Substitutions in a nanobody against the Bacteroidales hydrolase TatD

Target, TatD: MTQYLRTGPQTMFFFNSTKDVNAHCHDRSAKLVTLDLSEYNDCKLEREDQQFMVGLHPWNTVDDEMYDTFDILSTAITDPRVVGIGEVGIDPLHGASVERQEQLLRYQLRVANEARLPVMFHIVRRYDILIKLFKELKPVASWAVHGFRSSPEVASQLADLGIYMSIGLKFNPETLKAIPRNLILLETDELPDSAIRDVITAVAQVRGRSRRVVSRVARENLRRFLNSGQKSL

Starting nanobody, numbered sequentially along the chain: QVKLQESGGGLVQPGESLTLSCAVSVRITNSMALGWYRQAPGKQREMVASIIYFDYIKYLDSVKGRFTVSRDNTKNTVKLQMNSLKPEDTAIYYCNARILLRGSDTEYWGQGTQVTVSS

This is the structural model for those sequences.
Amino acid sequence: MTQYLRTGPQTMFFFNSTKDVNAHCHDRSAKLVTLDLSEYNDCKLEREDQQFMVGLHPWNTVDDEMYDTFDILSTAITDPRVVGIGEVGIDPLHGASVERQEQLLRYQLRVANEARLPVMFHIVRRYDILIKLFKELKPVASWAVHGFRSSPEVASQLADLGIYMSIGLKFNPETLKAIPRNLILLETDELPDSAIRDVITAVAQVRGRSRRVVSRVARENLRRFLNSGQKSL
Amino acid sequence: QVKLQESGGGLVQPGESLTLSCAVSVRITNSMALGWYRQAPGKQREMVASIIYFDYIKYLDSVKGRFTVSRDNTKNTVKLQMNSLKPEDTAIYYCNARILLRGSDTEYWGQGTQVTVSS
């Protein structure tokens, strides 16, 4: 085929663009914003061009009654601007017990599979639980771990499952070198969205690539991650 | 267009039981929120019981322990078992369905069935 049949925008002109690179950000002015379920109703109408990741963060798992919280989730997944489930996961240092966190996580992962949405995880120390759940649940869309700073060995285990790893300013350089290029996402997390330029620069230095290549690859990876649950024609 | 048809209402004495049933005209999926609401004369419609997605259920406080909501996806029905009925449970009971699909948030109501508990 000598001609592209694409109907989307002309993306090949984004040589130094930071547009659509930031995969995990709490800055409410960003194009893609990560919101806890308690925040969703406040933020969903701020801009028509925004997209959201929504979920119950493991730190917010201490309540016994979850109907109202998960009713918000049920409504949020009907919003076409909600493009993924996150931030969800396991943190033994905060929130309810790990057992309770896993129970609430499993519910949200089932919702993600029914809605065919990708998932962004908060994981502290318990990558064994993430790997177990991936193998058990066989998700229909991609998973990613935000703020990845673990070892090259853990990175290899996640890469073998096709799990994306999201890199902020605090990363292990040896681990970053070990992550396959097609599984790298970039993020600012608690920093302003504009700090994504600093993340691009730091990753470019460590991987020995131009900022343009890092930005283009990250943008392509994020697009693939966010669209991973879409059914083929 | 989803149609909901309630049945099982009637006149009963205090302490008796009724089972309400709601037939749903489309296949019930796990992406549906299903429930029961009621409206007494002169009062606003209130949620009695709701099931969201898989297993999370909420009851009106005054009916907890007496009423049980369930769904049967193979029979395309949602039911409300009402035990230990009291005069204050007298109302028109409505079946409700919310279709939770990407790009849609559509809500449907049945016509209602009268439940009367004699005073």

All structures here were computed, and every effect on binding comes from a calculated interface score rather than an experiment.

Mutant 1. The starting design, as reference, received asparagine in place of Tyr56 (CDR2) and proline in place of Ser104 (CDR3). Tyr56 had rested against target Met66, Tyr67, Phe70 and Tyr107, while Ser104 only grazed Thr78. The predicted effect was strongly negative. No reliable pose emerged, and either the lost ring or a stiffened loop could have been responsible.

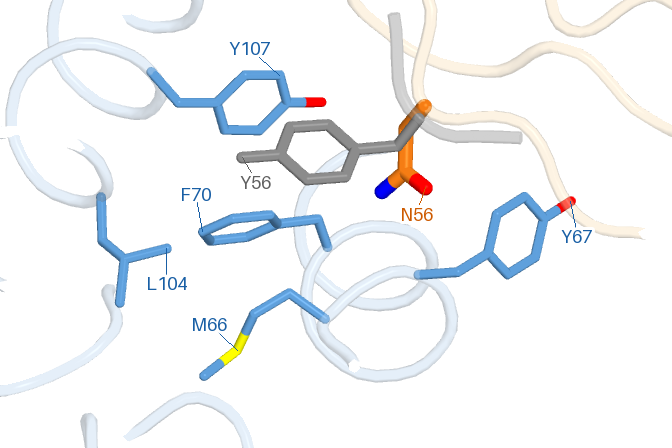
Asparagine in place of Tyr56, overlaid on the reference pose, with the old side chain gray, the new one orange, and target Met66, Tyr67, Phe70 and Tyr107 blue. Each close-up shows one of several predicted models, with close polar atoms joined by dashes; a bond that most other predictions lack is treated as absent in the text.

Mutant 2. Phenylalanine went in place of CDR3 Leu100, which lay against target Thr78. By the score, this mutant was far inferior. Its placement was uncertain; the rigid ring may have been too bulky.

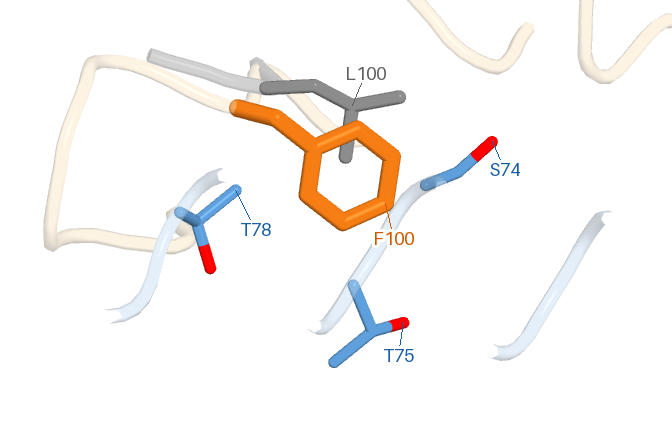
Phenylalanine in place of Leu100, overlaid near target Ser74, Thr75 and Thr78.

Mutant 3. Valine was put in place of CDR2 Ile52, which contacted target Tyr67, Phe70 and Asp71. The predicted effect was negative. No dependable pose was found, and the shorter side chain probably underfilled this largely aromatic patch.

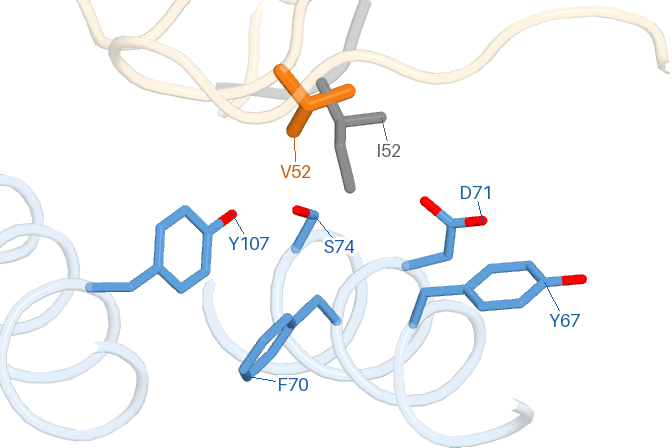
Valine in place of Ile52, with target Tyr67, Phe70 and Asp71.

Mutant 4. Methionine stood in place of CDR3 Arg102, which had hydrogen-bonded to the target's Val82 backbone and touched Leu117. A large negative effect was predicted. The pose was unresolved, plausibly because methionine cannot donate arginine's side-chain hydrogen bonds.

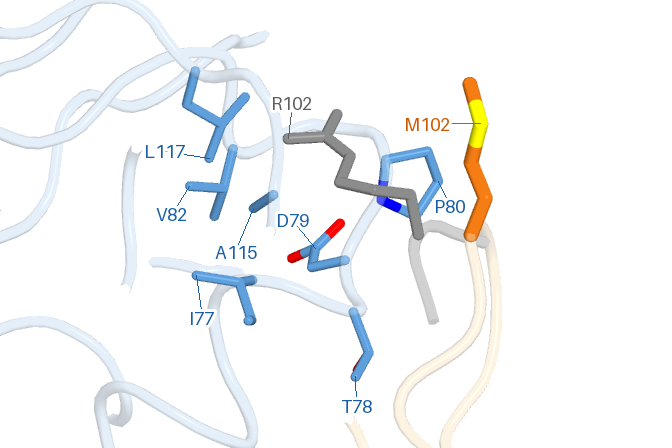
Methionine in place of Arg102, overlaid near target Val82 and Leu117.

Mutant 5. Lysine was tried in place of CDR1 Ser31, which just reached target Glu114. The mutant scored far below the reference. Despite the nearby acid, it found no convincing pose; the long side chain may have lacked room.

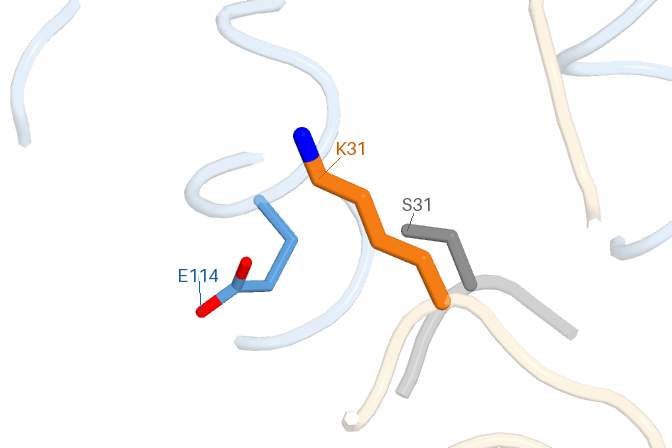
Lysine in place of Ser31, with target Glu114.

Mutant 6. This had leucine in place of CDR3 Asp105, a residue in marginal contact with target Thr78. The predicted effect was sharply negative. The complex could not be modelled confidently, which so faint a contact did not explain.

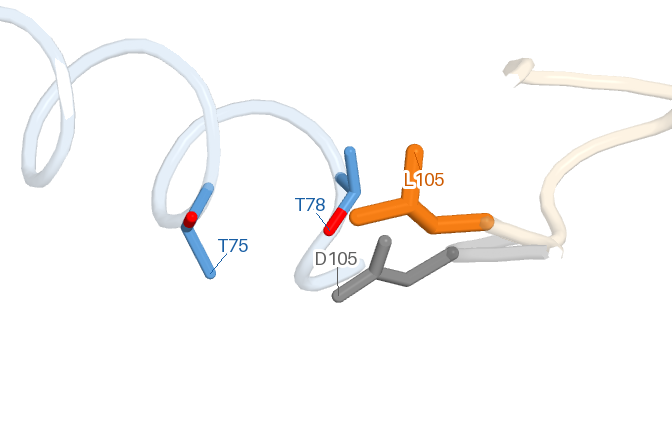
Leucine in place of Asp105, overlaid near target Thr75 and Thr78.

Mutant 7. Asparagine went in place of Leu100, the nanobody residue resting on target Thr78. The result was much inferior by the score. There was no trustworthy pose. Together with mutant 2, this suggested a need for a nonpolar side chain of leucine's size and shape.

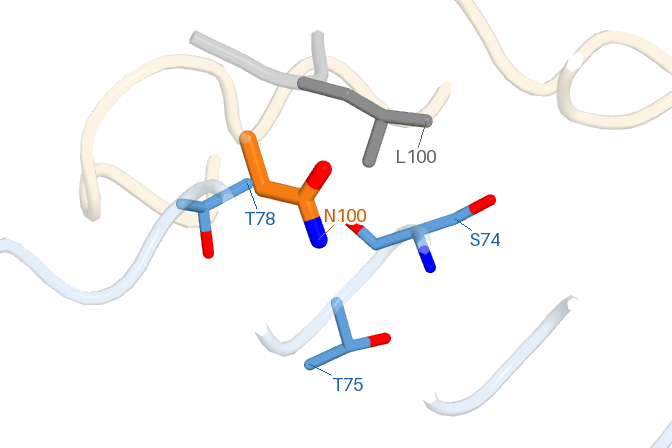
Asparagine in place of Leu100, overlaid near target Ser74, Thr75 and Thr78.

Mutant 8. Serine in place of Asn30 (CDR1) was combined with threonine in place of Leu101 (CDR3). The old residues had brushed target Glu114 and Thr78, respectively. The predicted effect was positive, and both substitutions entered the reference. Ser30 hydrogen-bonded to Glu114, Thr101 lightly touched Ile77 and Thr78, and nanobody Asp105 settled against Thr78. The new bond may have helped, but neither substitution was tested alone.

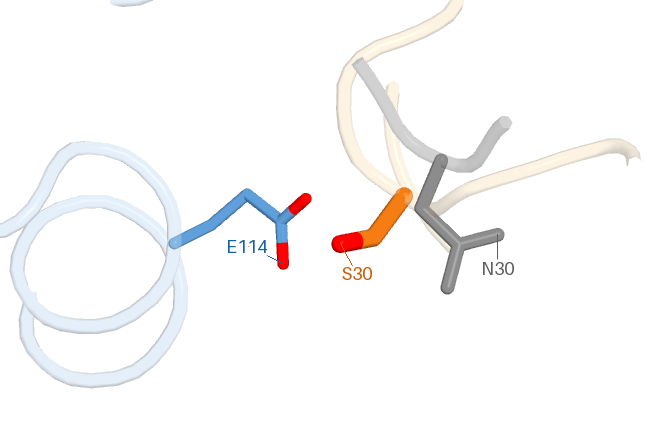
Serine in place of Asn30, with target Glu114.

Mutant 9. Glutamate was put in place of CDR2 Asp55, which had no persistent target contact. This mutant was inferior by the score. Glu55 only skimmed target Arg110, forming no salt bridge, and nanobody Tyr53 gained contact with Ser74. These changes did not account for the decline.

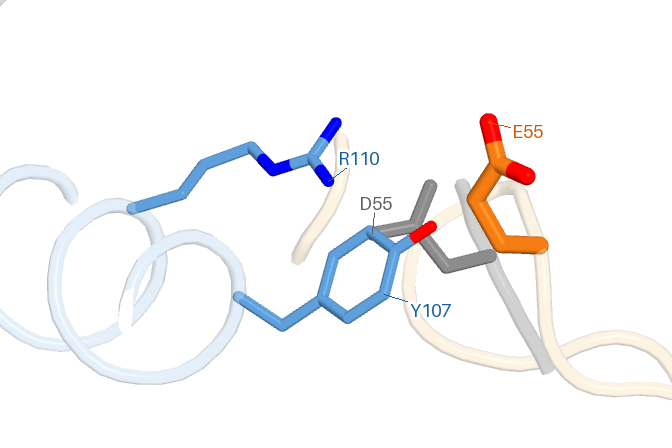
Glutamate in place of Asp55, with target Tyr107 and Arg110.

Mutant 10. Isoleucine stood in place of nanobody Arg102, which now hydrogen-bonded to the backbone of target Ile77, Asp79 and Val82 and lay against Ala115 and Leu117. The predicted effect was strongly negative. As with methionine, no firm pose remained, suggesting that nonpolar contact could not replace bonds to the target's backbone carbonyls.

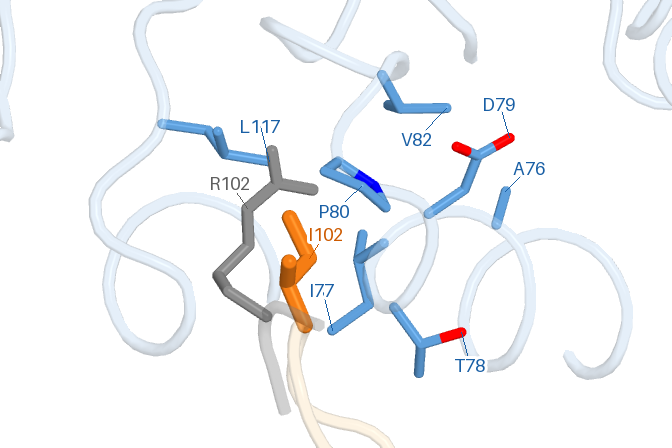
Isoleucine in place of Arg102, overlaid near target Ile77, Asp79, Val82 and Leu117.

Mutant 11. Lysine went in place of nanobody Tyr56, whose ring met target Met66, Tyr67, Phe70 and Tyr107. The score put this mutant far behind the reference. It could not be placed reliably; a flexible, charged side chain probably suited this hydrophobic cluster poorly.

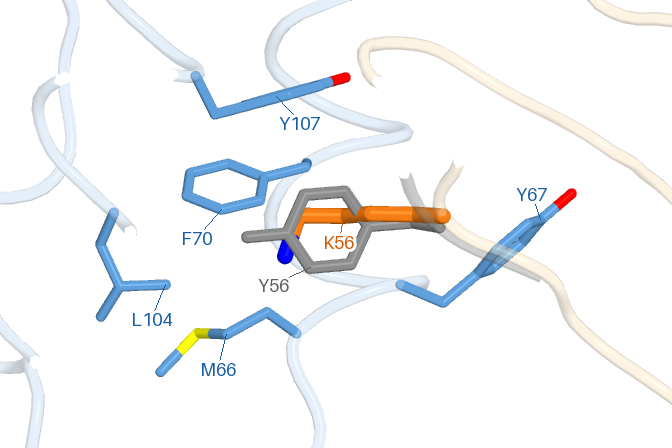
Lysine in place of Tyr56, overlaid near target Met66, Tyr67, Phe70 and Tyr107.

Mutant 12. Phenylalanine was tried in place of Tyr56, against the same cluster. It proved superior by the score and became the reference. Phe56 kept all those contacts. Nanobody Tyr53 traded target Tyr107 for Ser74, and Asp55 hydrogen-bonded to Tyr107. The site apparently favored the ring without a hydroxyl, which can be costly to bury.

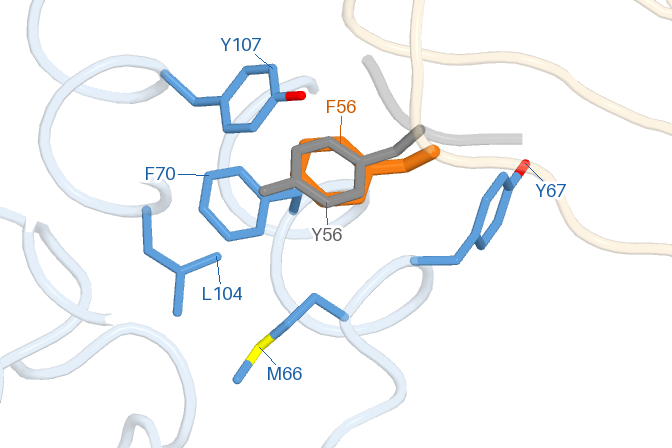
Phenylalanine in place of Tyr56, with target Met66, Tyr67, Phe70, Leu104 and Tyr107.

Mutant 13. This had tyrosine in place of CDR3 Ser104, which had been at the fringe of target Thr78. The predicted effect was heavily negative. The pose was uncertain. With mutant 1, this hinted that the loop needed a small, accommodating residue here.

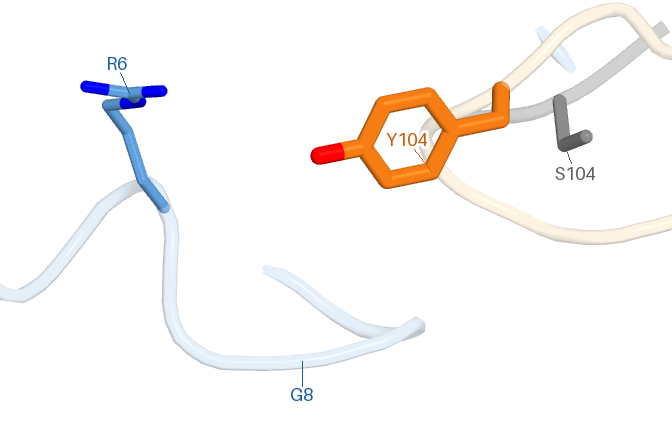
Tyrosine in place of Ser104, with target Arg6 and Gly8.

Mutant 14. Isoleucine was put in place of CDR1 Ala33, which made no lasting target contact. A large positive effect was predicted, and this mutant became the reference. Ile33 lay against target Asp71 and Ser74, probably filling a gap beside their helix. Nanobody Ser30 gained contact with Tyr107 and, through backbone hydrogen bonds, engaged Tyr107 and Glu114. Meanwhile, nanobody Tyr53 left Ser74 and Val111, and Asp55 lost its bond to Tyr107.

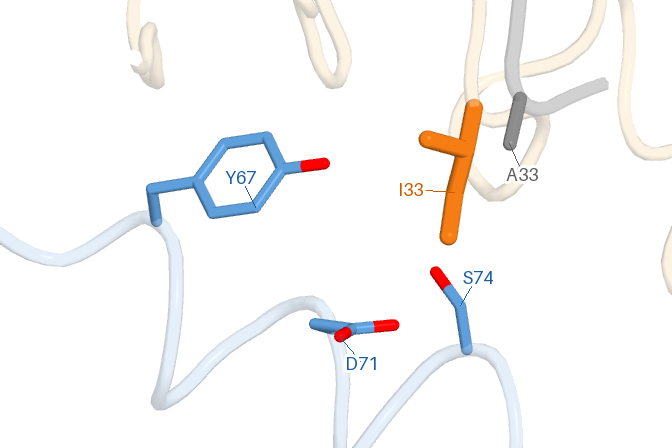
Isoleucine in place of Ala33, with target Tyr67, Asp71 and Ser74.

Mutant 15. Leucine in place of CDR1 Thr29 accompanied valine in place of Ile52. Thr29 had grazed target Glu114, and Ile52 had contacted Tyr67, Phe70 and Asp71. The pair was inferior by the score. Leu29 rested on Glu114, while Val52 kept Tyr67 and reached Tyr107 but lost Phe70 and Asp71. Nanobody Ser31 left Ser74 and bonded to Glu114, Asp55 bonded to Gln103, and Ser30 lost its bond to Tyr107. Mutant 3 made valine the likelier cause.

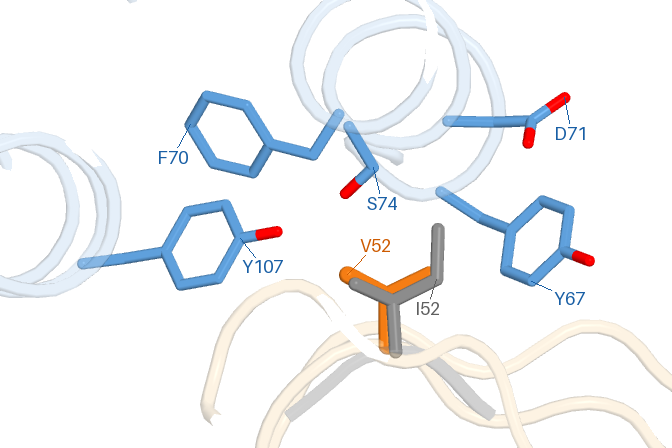
Valine in place of Ile52, with target Tyr67, Phe70, Asp71 and Tyr107.

Mutant 16. Valine in place of Ile52 was paired with glutamate in place of Asp105. Ile52 had met target Tyr67, Phe70 and Asp71, while Asp105 skimmed Thr78. The predicted effect was negative. Val52 lost Asp71, and Glu105 remained peripheral. Nanobody Tyr53 regained Val111 and Asp55 regained Tyr107, but Ser30 lost its Tyr107 contacts and its backbone bond to Glu114. Valine was again suspect, though glutamate's share was unknown.

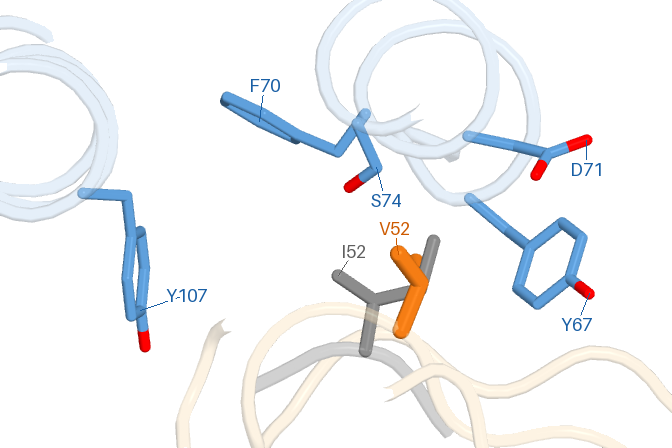
Valine in place of Ile52, with target Tyr67, Phe70, Asp71 and Ser74.

Mutant 14 was the best overall, far superior to the start by the score and with a confidently modelled interface. It carried Ser30, Ile33, Phe56 and Thr101.

Final nanobody: QVKLQESGGGLVQPGESLTLSCAVSVRITSSMILGWYRQAPGKQREMVASIIYFDFIKYLDSVKGRFTVSRDNTKNTVKLQMNSLKPEDTAIYYCNARILTRGSDTEYWGQGTQVTVSS

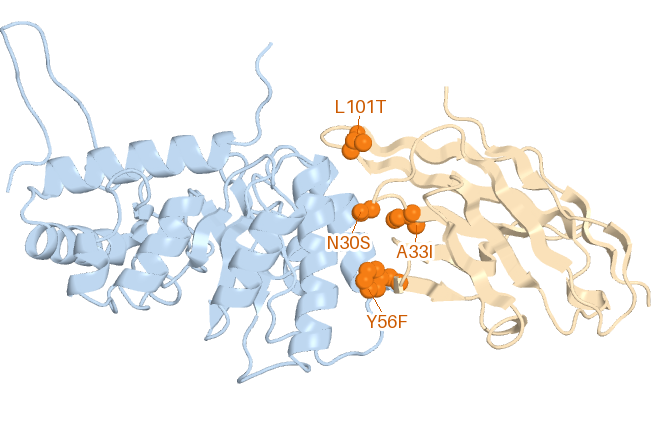
The final complex, with the target pale blue, the nanobody pale orange and the substituted side chains as orange spheres.

On this largely helical site, the predictions favored close nonpolar packing: nanobody Phe56 against target Met66, Tyr67, Phe70, Leu104 and Tyr107, Ile52 against Tyr67, Phe70 and Asp71, and both Ile33 and Leu100 along the Asp71 to Thr78 stretch. They also favored arginine at 102, donating hydrogen bonds to the target backbone, and serine at 30 beside Glu114, though that serine arrived with Thr101.

Other polar contacts in the final model went untested. Nanobody Lys58 and Arg98 formed salt bridges with target Asp68 and Asp71, while Ser50, Tyr53 and Gly103 hydrogen-bonded to Tyr67, Arg110 and Thr78, respectively.

The predictions disfavored losing the ring at 56, shortening Ile52, nonpolar replacements for Arg102, and an aromatic or polar residue at 100. Even positions with little contact were sensitive: lysine at 31, glutamate at 55, tyrosine at 104 and leucine at 105 all lowered predicted binding.